The target is a GAF domain-containing protein from an Eisenbacteria bacterium, and the sequence used here may be just one domain of it.

Target sequence: MASVAAVLYDRMDDVSFCGFYRVTEPDELVIGPYQGPVGCLRIAFGRGVCGAAAKETRSVLVPDVHAFPGHIACDASSRSELVVPVISGDGTLLAVLDLDSRSPARFDEHDQTELEALLRQVFS

The binding site combined a largely hydrophobic strand with the loops and helices around it, and the binder was a 125-residue nanobody.

Starting nanobody: QVQLVESGGGLVQTGGSLRLSCAASGRTSSIYYMGWFRQAPGKEREFVSSIFLPNDITFYANSVKGRFTISRDNAKNTVYLQMNSLKAEDTAVYYCAALESPYFSPFRAEDYDYWGQGTQVTVSS

Backbone model:
């Protein structure tokens, strides 16, 4: 996890946060290894972008957080977000990978597809 | 309930252009994305383009970037796909789709809630 976060953060332009939130308790994500500013430490399933991805066990893309008046952000400077679930070979949710950018619409289909493939290869 | 009606398909020569329209009706106030998917014979339905309705952010499949443009008419709940420089591999049934959740990714057909009946686009050499 730590090496993956560091490599992605170094290789991907215009990414302000790249980190893992681990499933260590039922229905709760806890901050794991990350790059960027300090964010949320604990996230309930179903709360925010990371919590939605965990609850539904699928990738979530938010092209502009300012277009969602009810959106709760851990980092007020974040404008767009991509969250990708980390699933083990037996189908267990281990974590979510969270990428934030200060630019709107930073993440696209290619980013999501490549990250899904990478995480499947590394963690299954 | 949301109904989607596509129009504008047809037969066109390689290098030509077509413009597809998708009119949405019903309970449209909860829609976050409208988009286009296509399905060629013997293949799975694939993402083409989508527009994020709150502020018109657009997404494109790599295979269509620079050739296709998605847009909308805010007053009419209508989304357009302008298709230029058409190639034989663009031949497919094109489907309009709508997605109600702000959190689902716009790139996966299985996440979309409403679908039109489809319109055939055929590109001949």
């Amino acid at each position: 996890m730590a090496s993956v976060a560091a490599v992605l953060y170094d290789r991907m332009d215009d990414v302000s946060f790249c980190g893992f939130y681990r499933v260590t308790e039922p229905d709760e994500l806890v901050i794991g290894p990350y790059q960027g500013p300090v964010g949320c430490l604990r996230i309930a399933f179903g709360r925010g972008v990371c919590g939605a991805a965990a609850k539904e066990t699928r990738s979530v893309l938010v092209p502009d957080v300012h277009a969602f008046p009810g959106h709760i952000a851990c980092d007020a400077s974040s404008r767009s977000e991509l969250v990708v679930p980390v699933i083990s070979g037996d189908g267990t949710l281990l974590a979510v990978l969270d990428l934030d950018s200060r630019s709107p619409a930073r993440f696209d289909e290619h980013d999501q597809t490549e990250l899904e493939a990478l995480l499947r290869q590394v963690f299954s | 309930q949301v109904q989607l009606v596509e129009s504008g398909g047809g037969l066109v020569q390689t290098g030509g252009s077509l413009r597809l329209s998708c009119a949405a009706s019903g309970r449209t106030s909860s829609i976050y994305y409208m988009g286009w998917f296509r399905q060629a014979p013997g293949k799975e339905r694939e993402f083409v383009s989508s527009i994020f309705l709150p502020n018109d952010i657009t997404f494109y499949a790599n295979s269509v970037k620079g050739r296709f443009t998605i847009s909308r008419d805010n007053a009419k709940n209508t989304v357009y796909l302008q298709m230029n420089s058409l190639k034989a591999e663009d031949t497919a049934v094109y489907y309009c789709a709508a997605l109600e959740s702000p959190y689902f990714s716009p790139f996966r057909a299985e996440d979309y809630d409403y679908w039109g009946q489809g319109t055939q686009v055929t590109v001949s050499s």

Numbering runs sequentially along each chain, not by an antibody scheme. The target's strand comprised V60, L61 and V62, followed by a loop carrying P63, A67 and F68, with charged residues such as R58, D108 and E109 nearby. The nanobody engaged it mainly through the CDR2 and CDR3 loops. All structures here were computed, and every binding verdict came from a predicted interface score, not a measurement. A script made each candidate by swapping residues in the current lead, initially the starting nanobody.

## Candidate 1: S105I

In CDR3, S105 hydrogen-bonded to the target's Q112. Swapping it for isoleucine reduced predicted binding, and the model could not place the nanobody reliably. Isoleucine has no hydroxyl for that bond, and its branched bulk may also have fitted poorly.

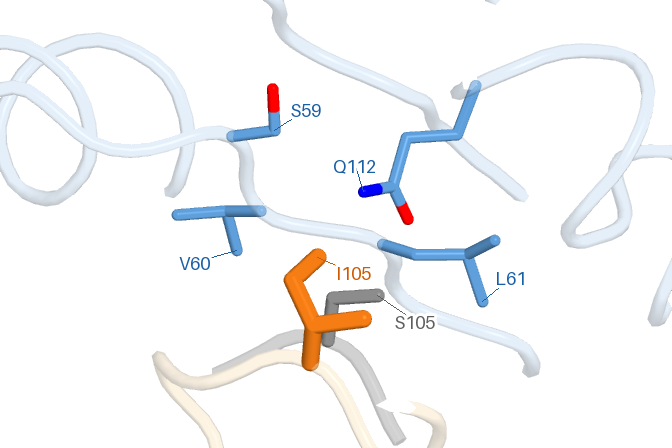
S105I beside target residues S59, L61 and Q112, with the old side chain in gray, the new one in orange and the target's residues in blue. In every panel, a dashed line is a polar contact in that particular model; the description keeps to bonds found in a majority of the models.

## Candidate 2: Y32R, F52G, P102L

The nanobody's F52 rested on target P63 and A67, its P102 touched target F68, and its Y32 had no consistent partner. Together, these swaps were predicted to destabilize the complex. No dependable structure emerged, so the loss of the F52 ring is only one plausible cause.

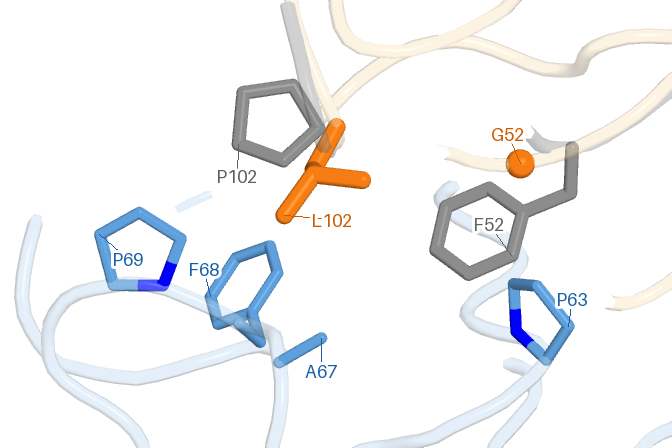
P102L and F52G near the target's P63, A67 and F68.

## Candidate 3: F52Y, L99R, E100D

Here F52 gained a hydroxyl on the ring that met target P63 and A67, while two CDR3 residues without lasting target contacts also changed. The candidate was inferior by the score, and its binding mode was uncertain. Residues that miss the target can still shape a loop, so any of the swaps could have contributed.

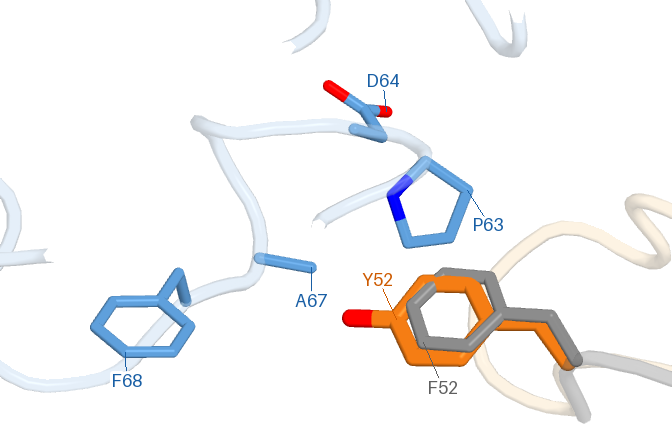
F52Y with target residues P63, D64, A67 and F68.

## Candidate 4: S105R, D111S

Both old residues made polar contacts: S105 its hydrogen bond to target Q112, and D111 a salt bridge to target R58. Predicted binding was greatly reduced, with no trustworthy pose to inspect. Adding a bulky positive residue while removing a negative one probably suited the neighborhood of R58 poorly.

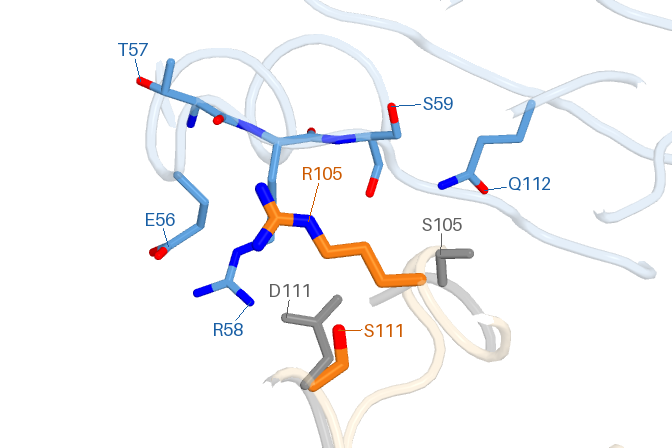
S105R and D111S laid onto the lead's pose, near target R58, S59 and Q112.

## Candidate 5: I57S, Y103F, F104L

In the lead, I57 touched the target's P63 and A105, Y103 its A52, and F104 its E56 and R58. With all three trimmed, the nanobody was expected to be a weaker binder. Its placement was unresolved, leaving no contacts to show which swap mattered.

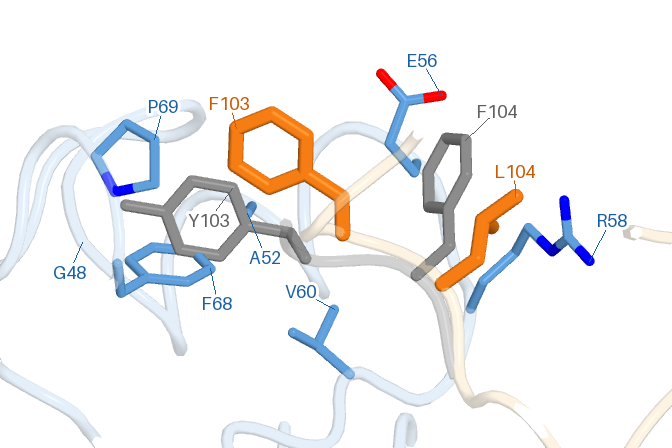
Y103F and F104L among target residues including A52, E56, R58 and V60.

## Candidate 6: D111Y

This swap put a neutral aromatic ring where D111 had been salt-bridged to target R58. It was predicted to stabilize the complex substantially, and the candidate became the current lead.

Y111 lay against target R58 and S59 and hydrogen-bonded to the S59 backbone. Elsewhere, the nanobody's Y103 gained a backbone-to-backbone hydrogen bond with target L61, F104 reached target V60, and N62 met target H110, although Y33 left target P63. Tyrosine seems to have seated CDR3 along the strand, more than repaying the lost salt bridge.

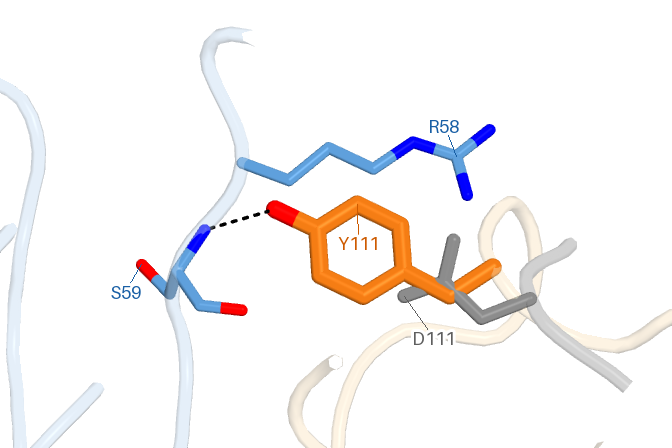
D111Y next to the target's R58 and S59.

## Candidate 7: Y32W, Y103M, F104L

Besides its backbone bond, Y103 now touched target V49 and V60. F104 met target E56, R58 and V60, while Y32 still lacked a partner. Predicted binding improved, and all three swaps were carried forward.

W32 reached target F68. M103 kept the tyrosine's contacts and added target V62 and F68, while L104 gave up V60 and Y33 returned to target P63. Flexible methionine and broad tryptophan plausibly covered the hydrophobic patch better, though their contributions cannot be separated.

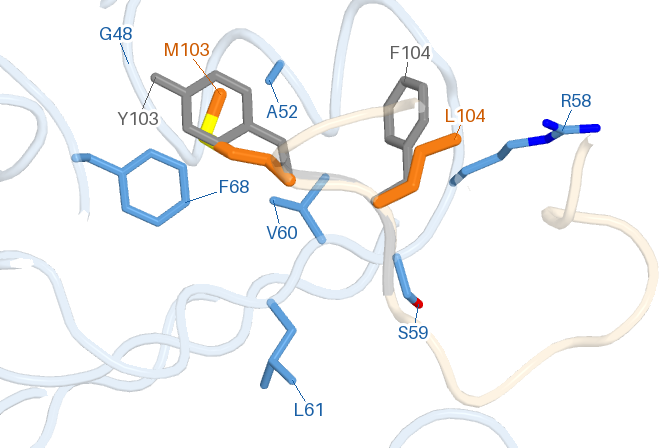
Y103M and F104L with target residues including R58, V60, L61 and F68.

## Candidate 8: Y111Q

Glutamine replaced the tyrosine that had leaned on target R58 and bonded to the S59 backbone. By the score, the result was inferior to the current lead.

Q111 retained only the R58 contact. The nanobody's M103 lost its backbone bond to target L61 and its contact with V62, and L104 left target E56. A new salt bridge from R108 to target E109 did not compensate, supporting the idea that tyrosine positioned the whole loop.

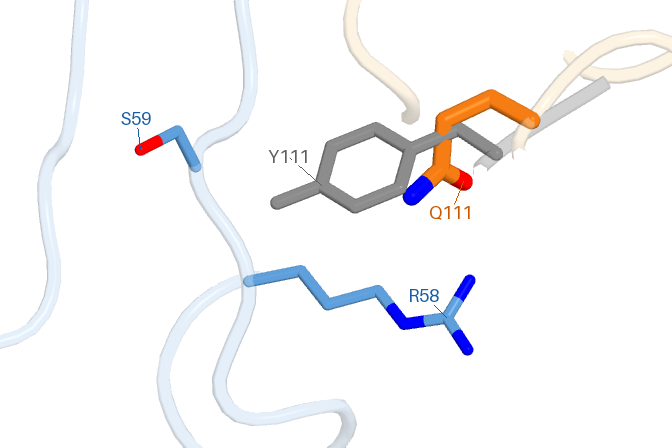
Y111Q beside target R58 and S59.

## Candidate 9: W32F, F52G, R108S

W32 and F52 both touched target F68, with F52 also covering P63 and A67. The nanobody's R108 hydrogen-bonded to target T113 and paired with E116. This candidate was expected to be a much weaker binder and had no clear pose. Stripping contacts from two separate parts of the site may have been too costly.

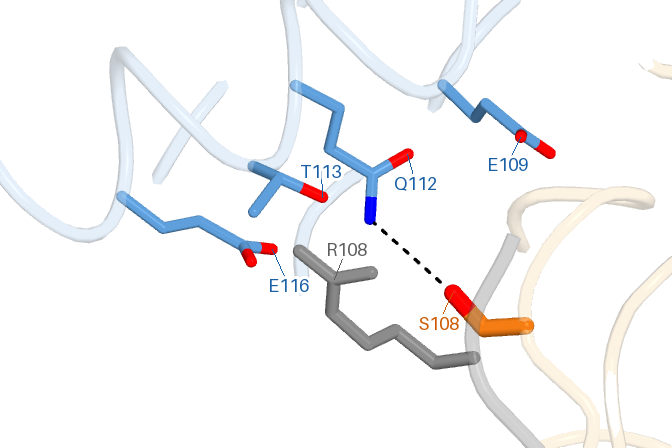
R108S near the target's E109, T113 and E116.

## Candidate 10: L104R

L104 lay against the target's E56 and R58. With arginine there, predicted binding was essentially unchanged, so the lead kept leucine.

R104 still touched target R58, despite their like charges. W32 shifted from target F68 to P69, while M103 traded target V49 for A52 and lost its backbone bond to L61. These contacts do not readily explain the tie.

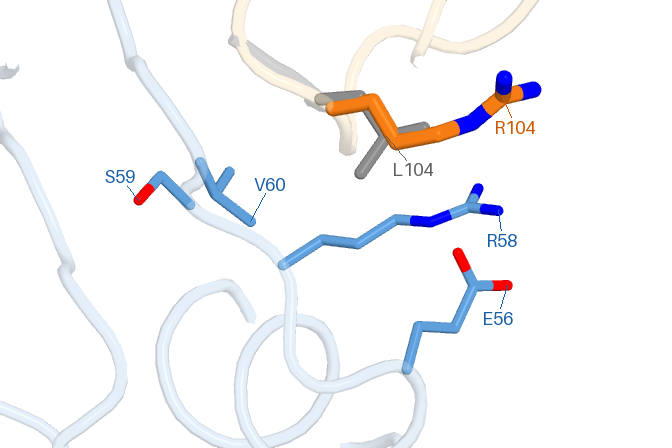
L104R with target residues E56, R58, S59 and V60.

## Candidate 11: F107I

The nanobody's F107 nestled among target L61, D108, E109 and Q112. This single swap was predicted to destabilize the complex severely, and no reliable arrangement was found. Isoleucine is also hydrophobic, so the ring's reach and flat shape probably mattered.

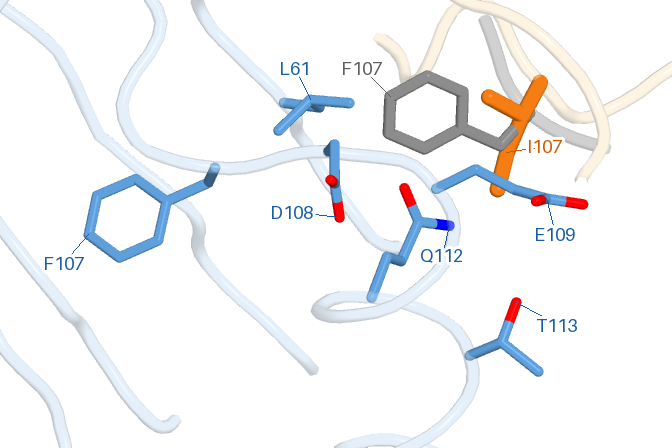
The nanobody's F107I swap among target L61, D108, E109 and Q112.

## Candidate 12: Y33R, F59R, L104H

Y33 touched the target's P63, F59 spanned its L61, P63 and D108, and L104 met its E56 and R58. The trio of swaps proved far inferior by the score. The pose was uncertain, but two arginines would likely be poor replacements for rings resting on leucine and proline.

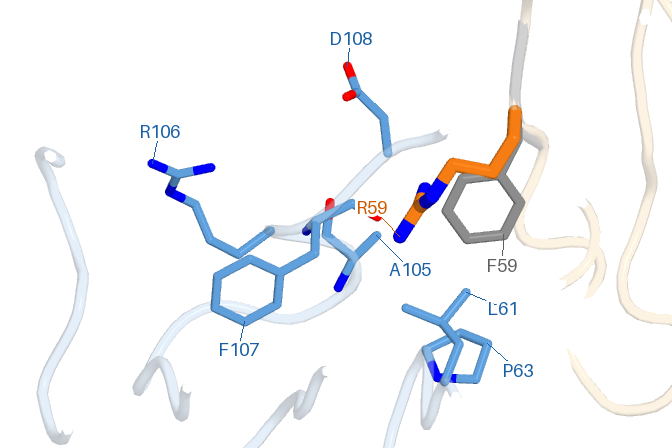
F59R laid onto the lead's pose, near target L61, P63 and D108.

## Candidate 13: F59N, F107A, R108F

These swaps removed two nanobody rings that touched target L61, along with the arginine that held target T113 and E116. Predicted binding was sharply reduced, and the model settled on no convincing complex. Given candidate 11, losing the ring at 107 might alone have been enough.

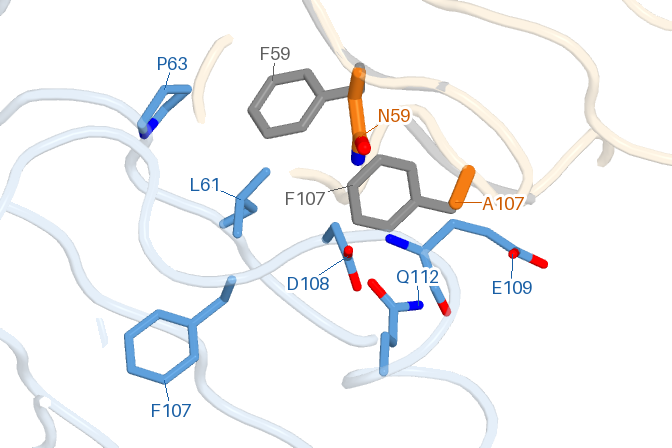
The nanobody's F107A and F59N overlaid on the lead's pose, with target L61, P63, E109 and Q112.

## Candidate 14: S105A, R108Y

In the current lead, S105 bonded to target Q112 and, backbone to backbone, to target S59, while R108 engaged target T113 and E116. Replacing both gave what was expected to be a far weaker binder, with no dependable pose. Alanine lacks the hydroxyl and tyrosine the charge, so lost polar links to the target's helix are a likely cause.

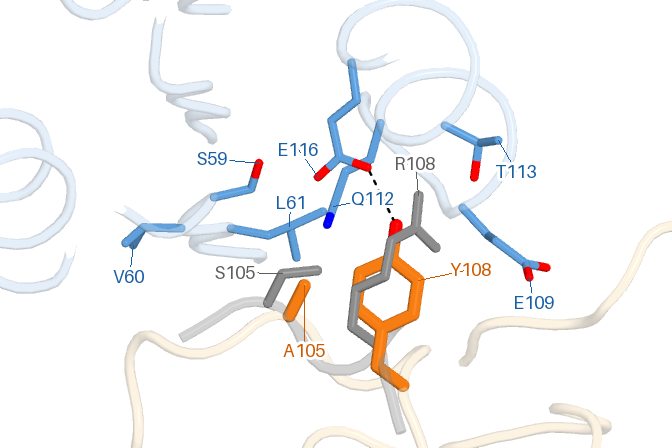
S105A and R108Y beside target S59, Q112, T113 and E116.

## Candidate 15: F52Y, P102S

F52 covered target P63, A67 and F68, whereas P102 only grazed target L61 and F68. Predicted binding stayed about level, and neither swap was kept.

Y52 held on to P63 alone, but S102 touched target F68 and N55 picked up target A67, while M103 lost target V62. Other nanobody residues may have made up for what position 52 gave up.

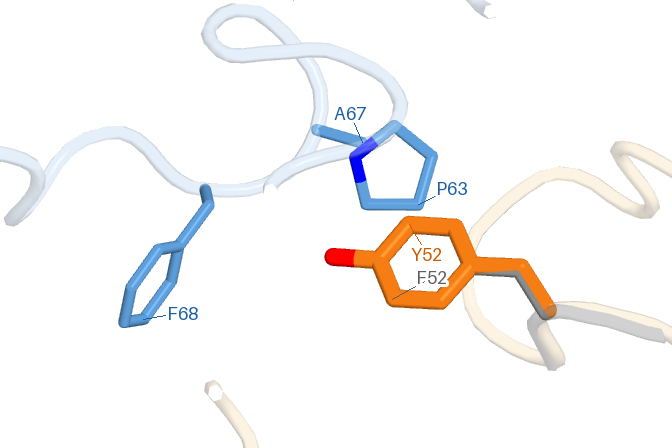
F52Y against the target's P63, A67 and F68.

## Candidate 16: F52W, I57L, F107M

All three swaps preserved hydrophobic character. F52 and I57 had sat around target P63, and the nanobody's F107 between target L61 and the helix bearing Q112. The combination was predicted to destabilize the complex greatly, leaving its geometry unclear. That again fits a need for phenylalanine at 107, although the other swaps may share the blame.

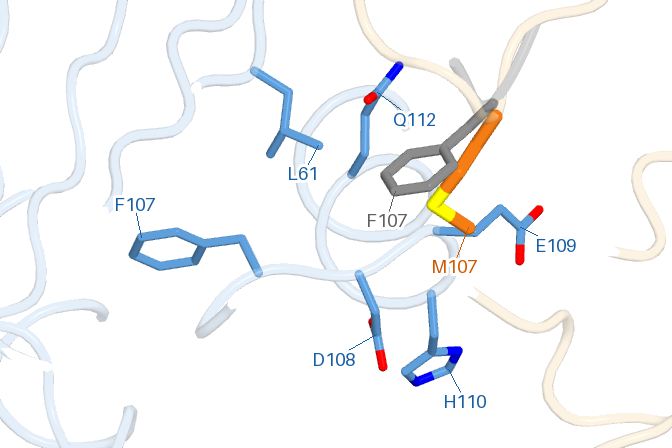
The nanobody's F107M laid onto the lead's pose, near target L61, D108, E109 and Q112.

## Candidate 17: Y33N, N55L

Y33 touched target P63, and N55 hydrogen-bonded to target D64. This candidate was superior by the score and took over as the lead.

L55 rested against target D64 and A67, while N33 made no lasting contact, and F59 replaced I57 as the partner of target A105. Leucine's nonpolar packing may have outweighed the lost hydrogen bond, but neither swap was tested alone.

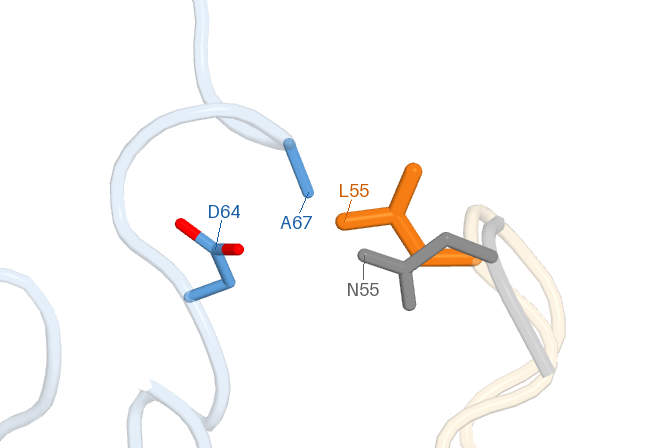
N55L next to target D64 and A67.

## What the predictions favor

Candidate 17 was the best design overall. Carrying Y32W, Y33N, N55L, Y103M, F104L and D111Y, it had a confidently modelled interface and was expected to be a much stronger binder than the starting nanobody.

Final nanobody: QVQLVESGGGLVQTGGSLRLSCAASGRTSSIWNMGWFRQAPGKEREFVSSIFLPLDITFYANSVKGRFTISRDNAKNTVYLQMNSLKAEDTAVYYCAALESPMLSPFRAEYYDYWGQGTQVTVSS

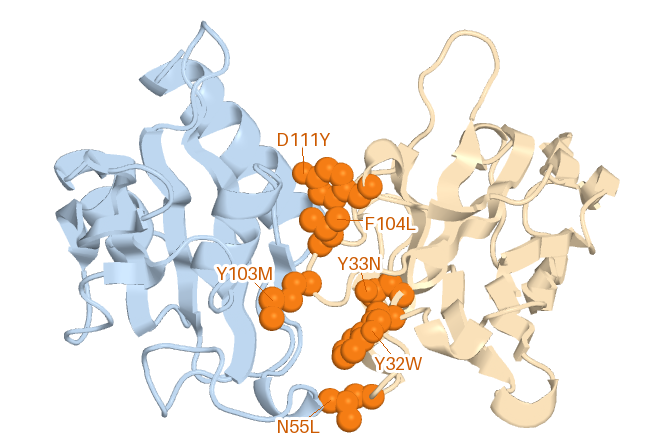
The final complex, with the target in pale blue, the nanobody in pale orange and side chains that differ from the start as orange spheres.

The predictions favor a CDR3 lying along the target's strand, with backbone bonds from nanobody positions 103 and 105 to target L61 and S59. Single swaps gave the clearest preferences: tyrosine at 111 against target R58 and S59, phenylalanine at 107 beside target L61, and a small, polar serine at 105 facing target Q112.

Grouped swaps more tentatively favor hydrophobic cover from target L61 to F68, supplied by the nanobody's W32, F52, L55, F59 and M103, plus a positive R108 opposite target E116. Position 104 tolerated arginine, and F52Y with P102S was about neutral. The changes to avoid, by these predictions, are replacing the ring at 107 even with another hydrophobic side chain, adding bulk at 105, giving up tyrosine at 111, and probably removing the rings at 52 and 59 or the charge at 108.